# Minibinder variants against a Bacillaceae phosphatase domain protein

The target is the phosphotyrosine protein phosphatase I domain-containing protein from Bacillaceae.

Target sequence: MTNVLFVCTGNTCRSPMAEALFRHLCDIDSVDVRSAGVFAVDGSNASHHAIEALKEKGIECIHQSSSLTNELVEWATVILTMTNNHKQAVIDLYPHVGRKTFTLSEYVGEENGEKRDISDPFGGTLAMYRQTLSDLQELIQQLVKKLQK

Starting binder sequence: MLARLIKLLKRLFTTFASDTTFFVRNGGTEPSAVEAFKKEMRRRMHHLIRKQAKKLGGAHLEPLFNRIADEAIDEFFAEVEKLAKEVKAERAAQ

Modelled complex:
């Protein structure tokens, strides 16, 4: 059983989109997915633009934000953060999970030589959310392939 | 009691500040978008302060920490506004 946990700051923009994309693209029965925010306010809906961008791709997003907790980090087999700063924050808060905490880009082994941190579209336009979703889709397609092996 | 709260507040601040700076450098330069980040940072800082103050029996300190956080946020966003102008100018010149 592989338990994937996506993490961003507030769990209303980037990580809900990642979770929804992963759930849509992954058909592996032994894989589960959740998302959380390092500094979330529990019970918030995903951003309207995030829901709209996913809907344009035919993906339904039913989401309530969750704070990162010890229970979630223990549940996770792998923790995938949107940025390197998120990775450091997770490790600083939960030092024992460092071996299973990576940025999404780092974990899928994207080549380019630079970090491919995922920018927060919060406060931005629908177009910015669409771009973020496109960036996530590329990485998550690679993630699904990696998990199939 | 206060050392843990201060440490947690600094981590939230730096995490959110990093997200904000990355957003602006990625072309998020409109004043309304920057203001949205500022309001959200304030909301999350106030939420964390309330939660931790309640947990630690320091609810009477909430207004003080909120004021300190607000002042830090205002100072940071003054710099973000300068950065947004620089990035907007750079992109217009391309």

Every structure and binding outcome here is a computed prediction about the interface, and none has been checked by experiment.

1. Q: Is the G28W, H47W variant predicted to bind the target more strongly than the starting design, our first baseline?
A: No, it is predicted to bind far more weakly. In the baseline, the binder's loop residue Gly28 grazes target Met128, and His47 on helix 2 rests against target Val41. With both tryptophans, the binder cannot be placed reliably. Their bulk may not fit, but either mutation could be responsible, and neither is kept.

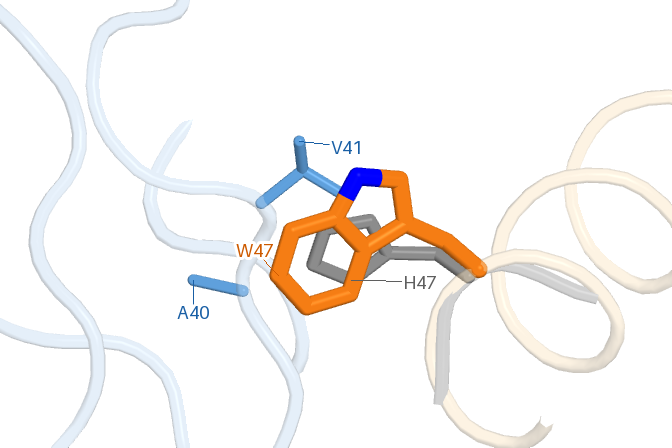
H47W overlaid on the baseline pose, with the old side chain gray, the new one orange, and target Ala40 and Val41 blue. Dashes in these pictures mark polar contacts in a single prediction; the text goes by what most predictions agree on, which may be fewer bonds.

2. Q: Are F37R and H47N tolerated without loss of affinity?
A: Yes, predicted affinity is about unchanged. On binder helix 2, Phe37 lies against target Asp120 and Phe122. Arg37 still meets Phe122, hydrogen bonds to its backbone and forms a salt bridge with Asp120, while Asn47 preserves the contact with target Val41. Elsewhere, binder Ser18 and Phe22 lose their packing against target Asn85 and Ile118, respectively. Gains and losses may cancel, and the baseline stays.

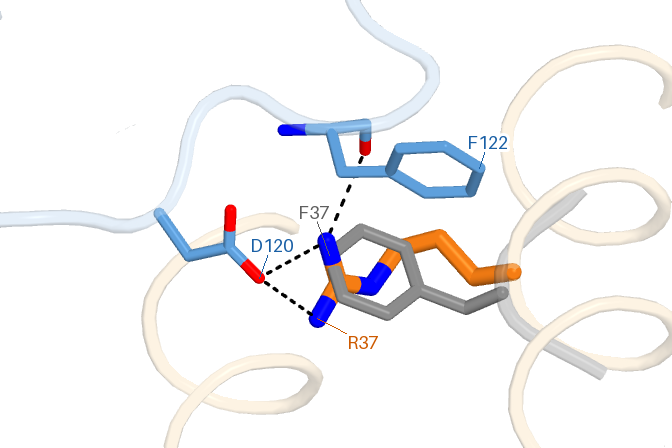
F37R beside target Asp120 and Phe122.

3. Q: Do F23W and E40V disrupt the binder's association with the target?
A: Yes, modelled association is severely disrupted. Binder Phe23, on helix 1, sits against target Pro121, Gly124 and Met128, and Glu40, on helix 2, leans on target Phe122. The variant has no dependable bound structure. Tryptophan may be too large for its site, or valine too short to reach Phe122, and both are dropped.

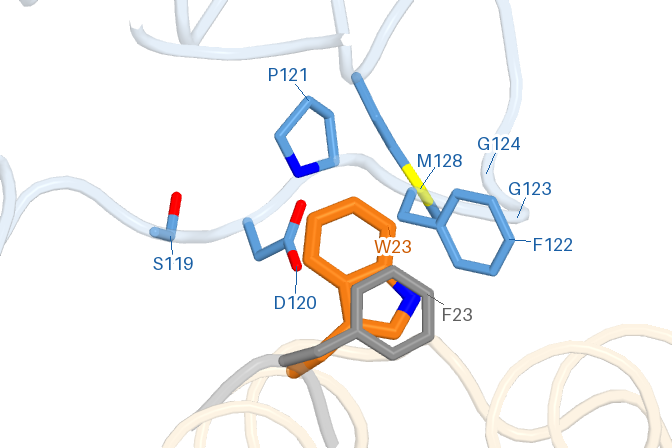
F23W with the target loop from Ser119 to Gly124, and Met128.

4. Q: Does A33H improve binding to the target?
A: No, it makes predicted binding worse. Ala33 on binder helix 2 only brushes target Gly123, whereas histidine presses against Gly123, Gly124 and Met128. Meanwhile, binder Phe23 loses target Pro121, and binder Phe22 loses target Ile118. Histidine seems to crowd a surface that Phe23 already uses, so a new contact can come at a neighbor's expense. Ala33 stays.

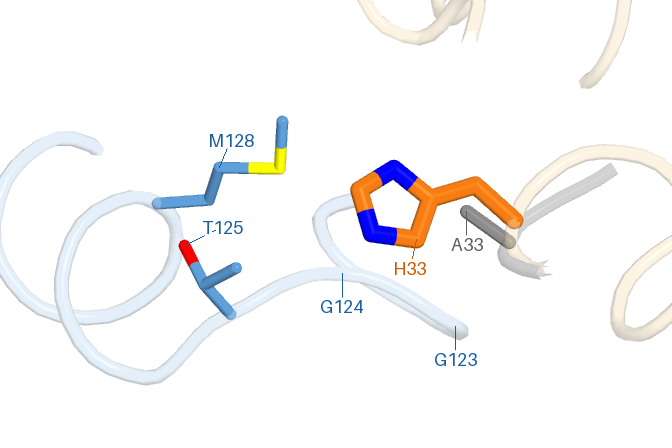
A33H near target Gly123, Gly124, Thr125 and Met128.

5. Q: What do N26Q and G27V do to the binder's affinity for the target?
A: They lower predicted affinity sharply. Binder Asn26 on helix 1 and Gly27 in the following loop lie just within reach of target Ser119 and Met128, respectively. Those light contacts do not explain why the variant finds no convincing placement. The loop may need glycine's backbone freedom, though that mutation is not tested alone. The baseline is unchanged.

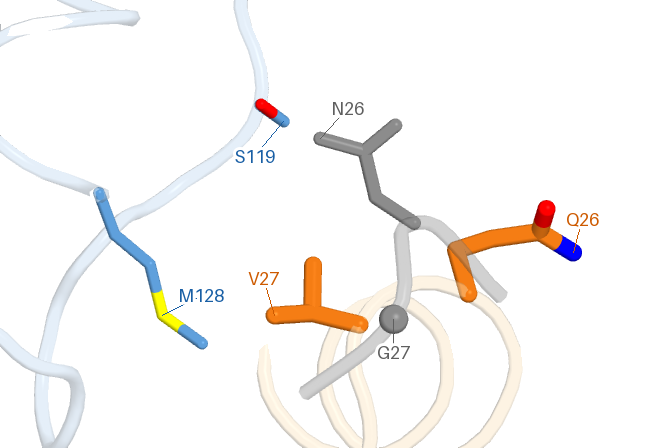
N26Q and G27V with target Ser119 and Met128.

6. Q: Is the F23V variant predicted to bind the target more strongly?
A: No, it is expected to bind far more weakly. This mutation alone leaves the binder without a reliable docking position. Valine is hydrophobic too, but it is short and branched, and probably cannot span target Pro121, Gly124 and Met128 as the flat phenyl ring does. The binder keeps Phe23.

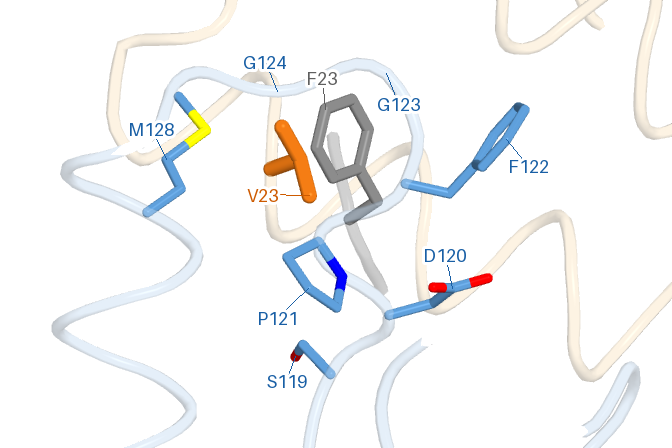
F23V alongside target Ser119 through Gly124, and Met128.

7. Q: Are D19W and F22V tolerated without loss of affinity?
A: No, much of the predicted affinity is lost. On binder helix 1, Asp19 forms a salt bridge with target Arg14 and a hydrogen bond to target Thr9, despite lying against the target's similarly charged Asp120. Binder Phe22 covers target Asp117, Ile118 and Ser119. No trustworthy complex emerges for the variant, plausibly because it gives up both a charge pair and a broad packing surface. Neither mutation is kept.

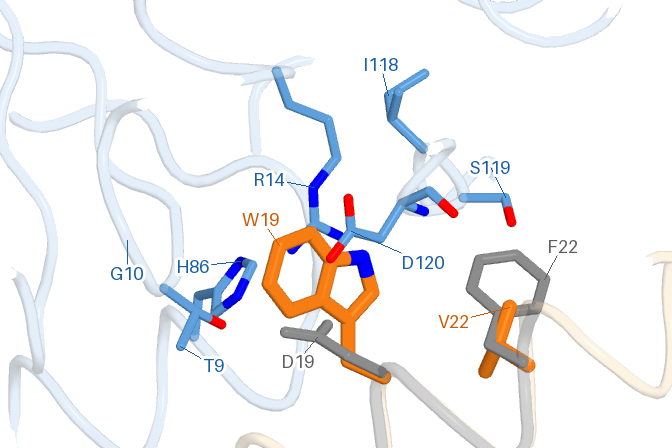
D19W and F22V overlaid on the baseline pose, near target Thr9, Arg14, Ile118, Ser119 and Asp120.

8. Q: Do F23Y and A36Q disrupt the binder's association with the target?
A: Yes, predicted association is badly disrupted. Tyrosine adds a hydroxyl to the binder ring that meets target Pro121, Gly124 and Met128, and glutamine enlarges a helix 2 residue that skims target Phe122 and Gly123. The resulting arrangement is too uncertain to inspect. Together with the other Phe23 variants, this suggests a site closely fitted to phenylalanine, although A36Q may contribute. Both are set aside.

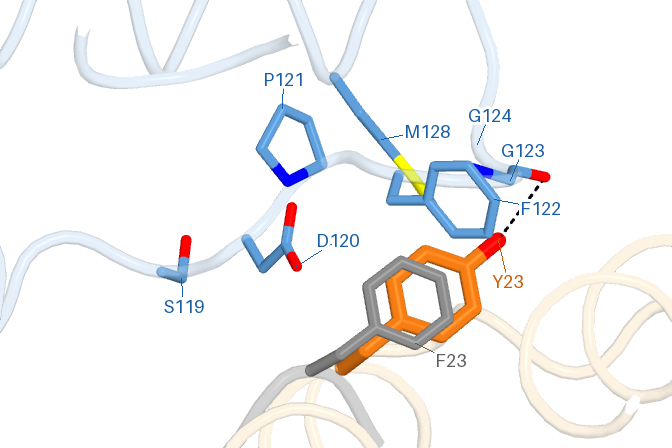
F23Y with target Met128 and the loop spanning Ser119 to Gly124.

9. Q: Do F22V and R43K improve binding to the target?
A: No, they make predicted binding much worse. In the baseline, binder Phe22 lies across target Asp117 to Ser119, and Arg43 on helix 2 rests on target Val41. The variant cannot be docked with confidence. Both variants containing F22V fare poorly, which points toward the missing ring without isolating it. The starting design remains the baseline.

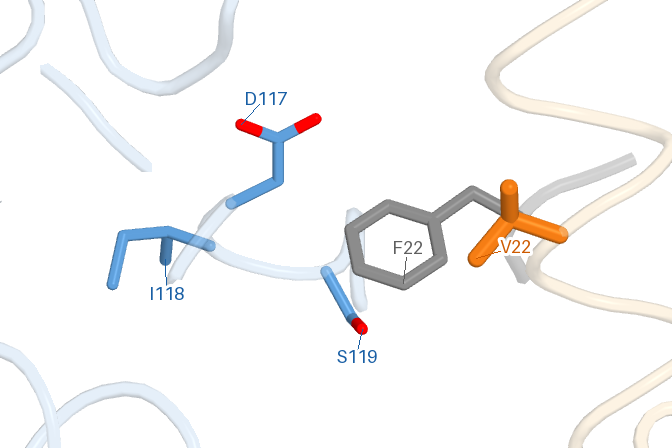
F22V beside target Asp117, Ile118 and Ser119.

10. Q: What do L12A and R44L do to the binder's affinity for the target?
A: They raise predicted affinity. On binder helix 1, Ala12 contacts target Phe39 as leucine does. On helix 2, Arg44 touches target Gly10 and hydrogen bonds to the Phe39 backbone, whereas Leu44 only grazes target Phe39 and Val41. Binder Ser18 gains a hydrogen bond to target Asn85, and binder Arg11 stops packing against target Asp92. The local contacts do not explain the gain, though smaller side chains may let the helices settle around Phe39. Both mutations enter the baseline.

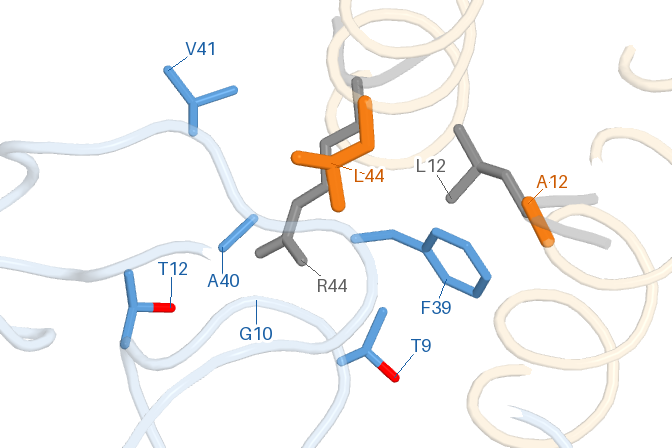
L12A and R44L near target Thr9, Gly10, Phe39 and Val41.

11. Q: Is the F22T variant predicted to bind the target more strongly?
A: No, its computed binding is weaker. Binder Thr22 retains target Ser119 but no longer reaches Asp117 or Ile118. This single mutation supports the inference that a small, branched side chain cannot replace the ring along this stretch of the target. Phe22 stays.

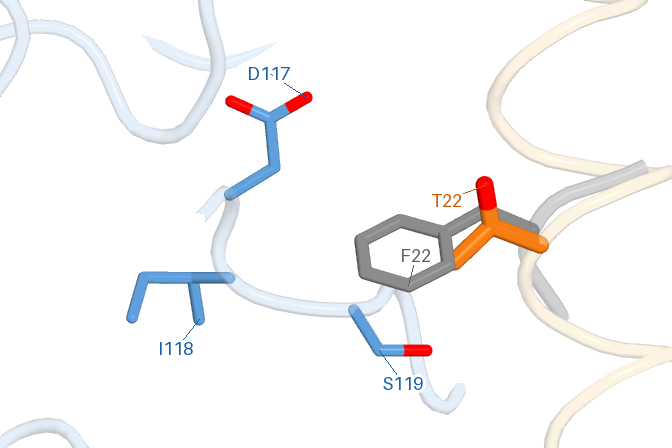
F22T with target Asp117, Ile118 and Ser119.

12. Q: Are F16M and L48F tolerated without loss of affinity?
A: Yes, and predicted affinity even improves greatly. On binder helix 1, Met16 keeps phenylalanine's contact with target Thr9 and also reaches target Phe39. On helix 2, Phe48 keeps leucine's contact with Phe39 and extends to target Leu93. Binder Arg4 gains a hydrogen bond to the backbone of target Asp92, binder Leu8 packs against that aspartate, and binder Thr15 replaces Ser18 in packing against target Asn85. A flexible chain and an aromatic ring probably enclose Phe39 more snugly. The pair shares the credit and joins the baseline.

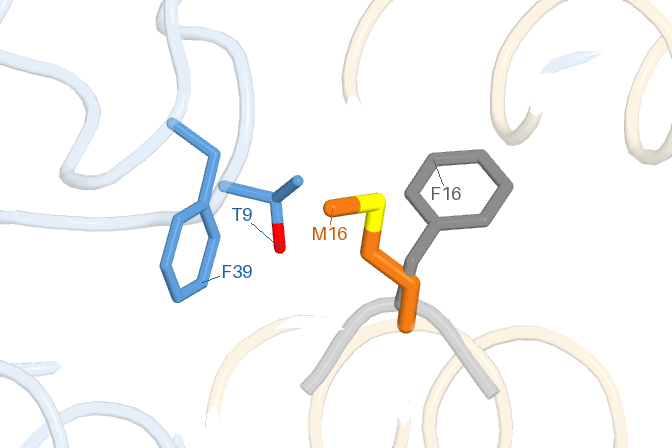
F16M beside target Thr9 and Phe39.

13. Q: Do R11Y and D19T disrupt the binder's association with the target?
A: Yes, the predicted disruption is large. On binder helix 1, Arg11 lies along target Gln88 and Ala89 and pairs with target Asp92, while Asp19 pairs with target Arg14. Neutral replacements cannot form these salt bridges, which may be why no credible complex is found. Their separate effects are unknown, and neither is carried forward.

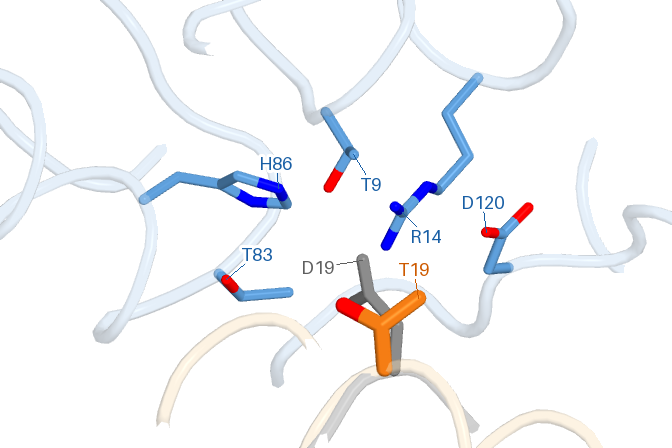
D19T overlaid on the baseline pose, with target Thr9, Arg14, Thr83, His86 and Asp120.

14. Q: Do D19L and N26T improve binding to the target?
A: No, they make modelled binding far worse. Leucine cannot reproduce binder Asp19's polar bonds to target Arg14 and Thr9, and threonine may miss the hydrogen bond that binder Asn26 now makes to target Ser119. The variant's placement is unresolved. Every Asp19 replacement fares poorly, suggesting that its charge matters, but each comes with a second mutation. The baseline holds.

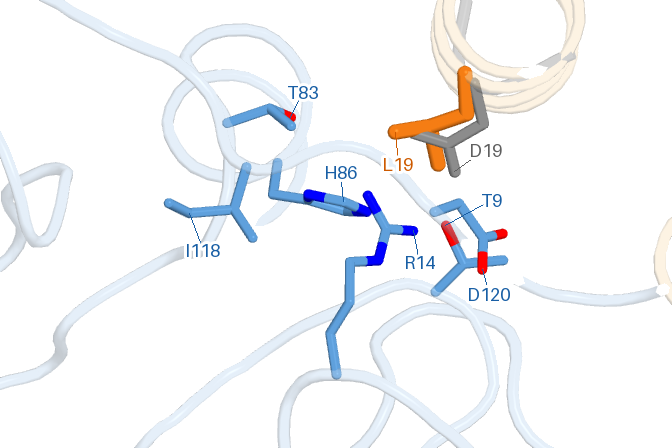
D19L overlaid on the baseline pose, near target Thr9, Arg14, His86, Ile118 and Asp120.

15. Q: What does F37R alone do to the binder's affinity for the target?
A: It raises predicted affinity. Where binder Phe37 offers only packing, Arg37 forms a salt bridge with target Asp120 and a hydrogen bond to the backbone of target Phe122, still resting against that residue. Binder Lys7 also pairs with target Asp92. Binder Asp19 and Asn26 lose their hydrogen bonds to target Thr9 and Ser119, and binder Phe22 leaves target Asp117. The positive charge may ease repulsion between Asp19 and Asp120. In variant 2, H47N or the different baseline may mask this benefit. F37R is carried forward.

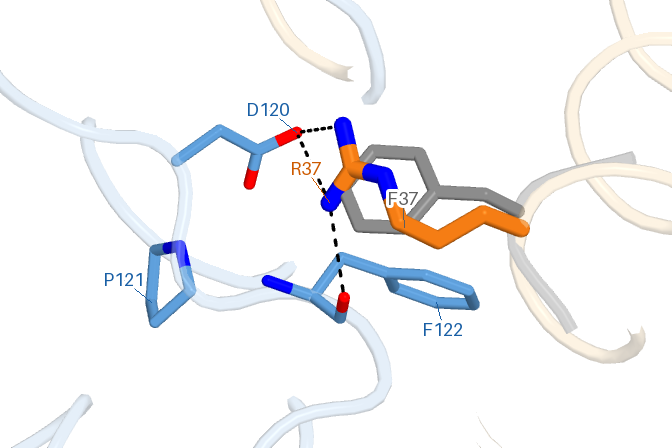
F37R with target Asp120, Pro121 and Phe122.

16. Q: Is the K7R, A36L variant predicted to bind the target more strongly?
A: No, its predicted binding is comparable. On binder helix 1, Arg7 loses lysine's salt bridge and merely brushes target Asp92. On helix 2, Leu36 turns alanine's faint contact with target Phe122 into fuller packing. The effects may offset each other, and neither mutation is kept.

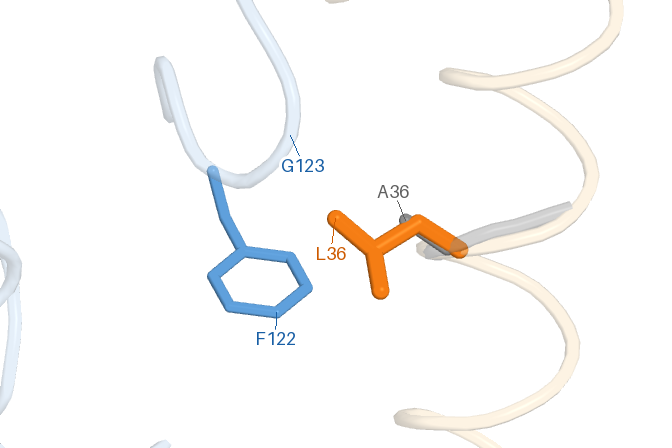
A36L beside target Phe122 and Gly123.

17. Q: Are L8P and R11V tolerated without loss of affinity?
A: No, predicted affinity falls. Binder Leu8 lies against target Asp92 and Leu93, whereas Pro8 scarcely reaches Leu93. Binder Val11 touches target Ala89 and Asp92 but lacks arginine's salt bridge. Binder Arg4 and Lys7 also lose their bonds to Asp92, although some contacts return farther along helix 1. Proline may distort that helix while valine removes a useful charge. Both are dropped.

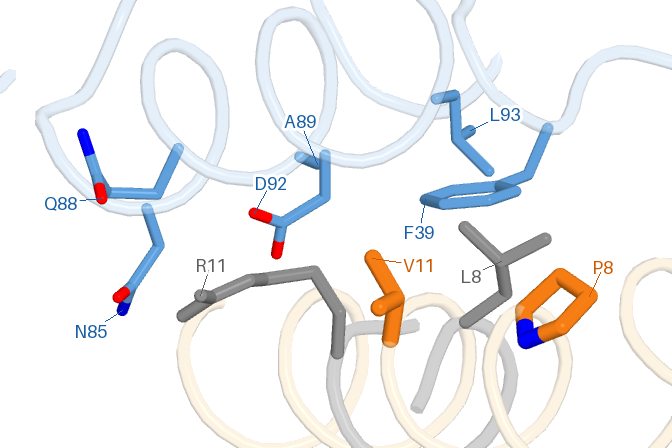
L8P and R11V near target Gln88, Ala89, Asp92 and Leu93.

18. Q: Does R37Y disrupt the binder's association with the target?
A: Yes, predicted association is weakened. Binder Tyr37 packs against target Asp120 and Phe122 and hydrogen bonds to Asp120's side chain and backbone, but the salt bridge and the bond to Phe122's backbone are gone. Regained contacts from binder Asp19 and Phe22 do not make up the difference. With arginine ahead of both aromatic residues in single mutations, positive charge seems to suit this site. Arg37 stays.

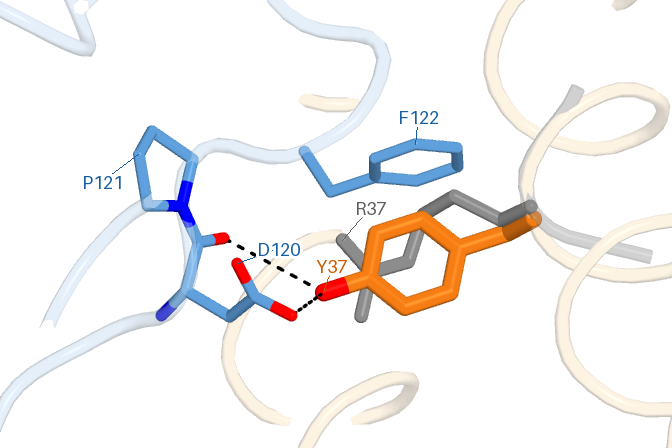
R37Y with target Asp120, Pro121 and Phe122.

The best design overall carries L12A, F16M, F37R, R44L and L48F. It has a confidently modelled interface and is predicted to bind far better than the start.

Final binder sequence: MLARLIKLLKRAFTTMASDTTFFVRNGGTEPSAVEARKKEMRRLMHHFIRKQAKKLGGAHLEPLFNRIADEAIDEFFAEVEKLAKEVKAERAAQ

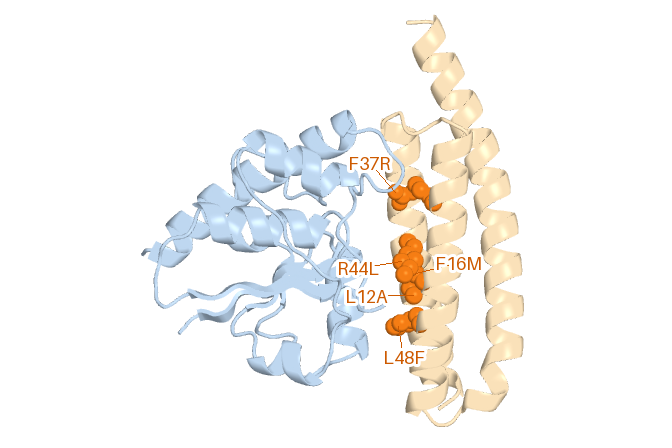
The whole final complex, with the target pale blue, the binder pale orange and the side chains that differ from the start as orange spheres.

Against this target, the predictions favor fitted hydrophobic packing around target Phe39, supplied by binder Ala12, Met16 and Phe48, with leucine nearby at position 44. These residues arrive in pairs, so their individual worth is uncertain. Along the target's Ser119 to Gly124 loop, the favored binder has phenylalanine at positions 22 and 23, with the strongest evidence for Phe23.

The predictions also favor complementary charges: binder Arg37 facing target Asp120 and, less directly supported, binder Asp19 facing target Arg14 and binder Lys7 and Arg11 facing target Asp92. They disfavor small, branched side chains at binder positions 22 and 23, histidine at 33 and tyrosine in place of Arg37. Paired mutations further suggest avoiding neutral replacements for Asp19 or Arg11, proline within helix 1, and bulky substitutes for the binder's loop glycines.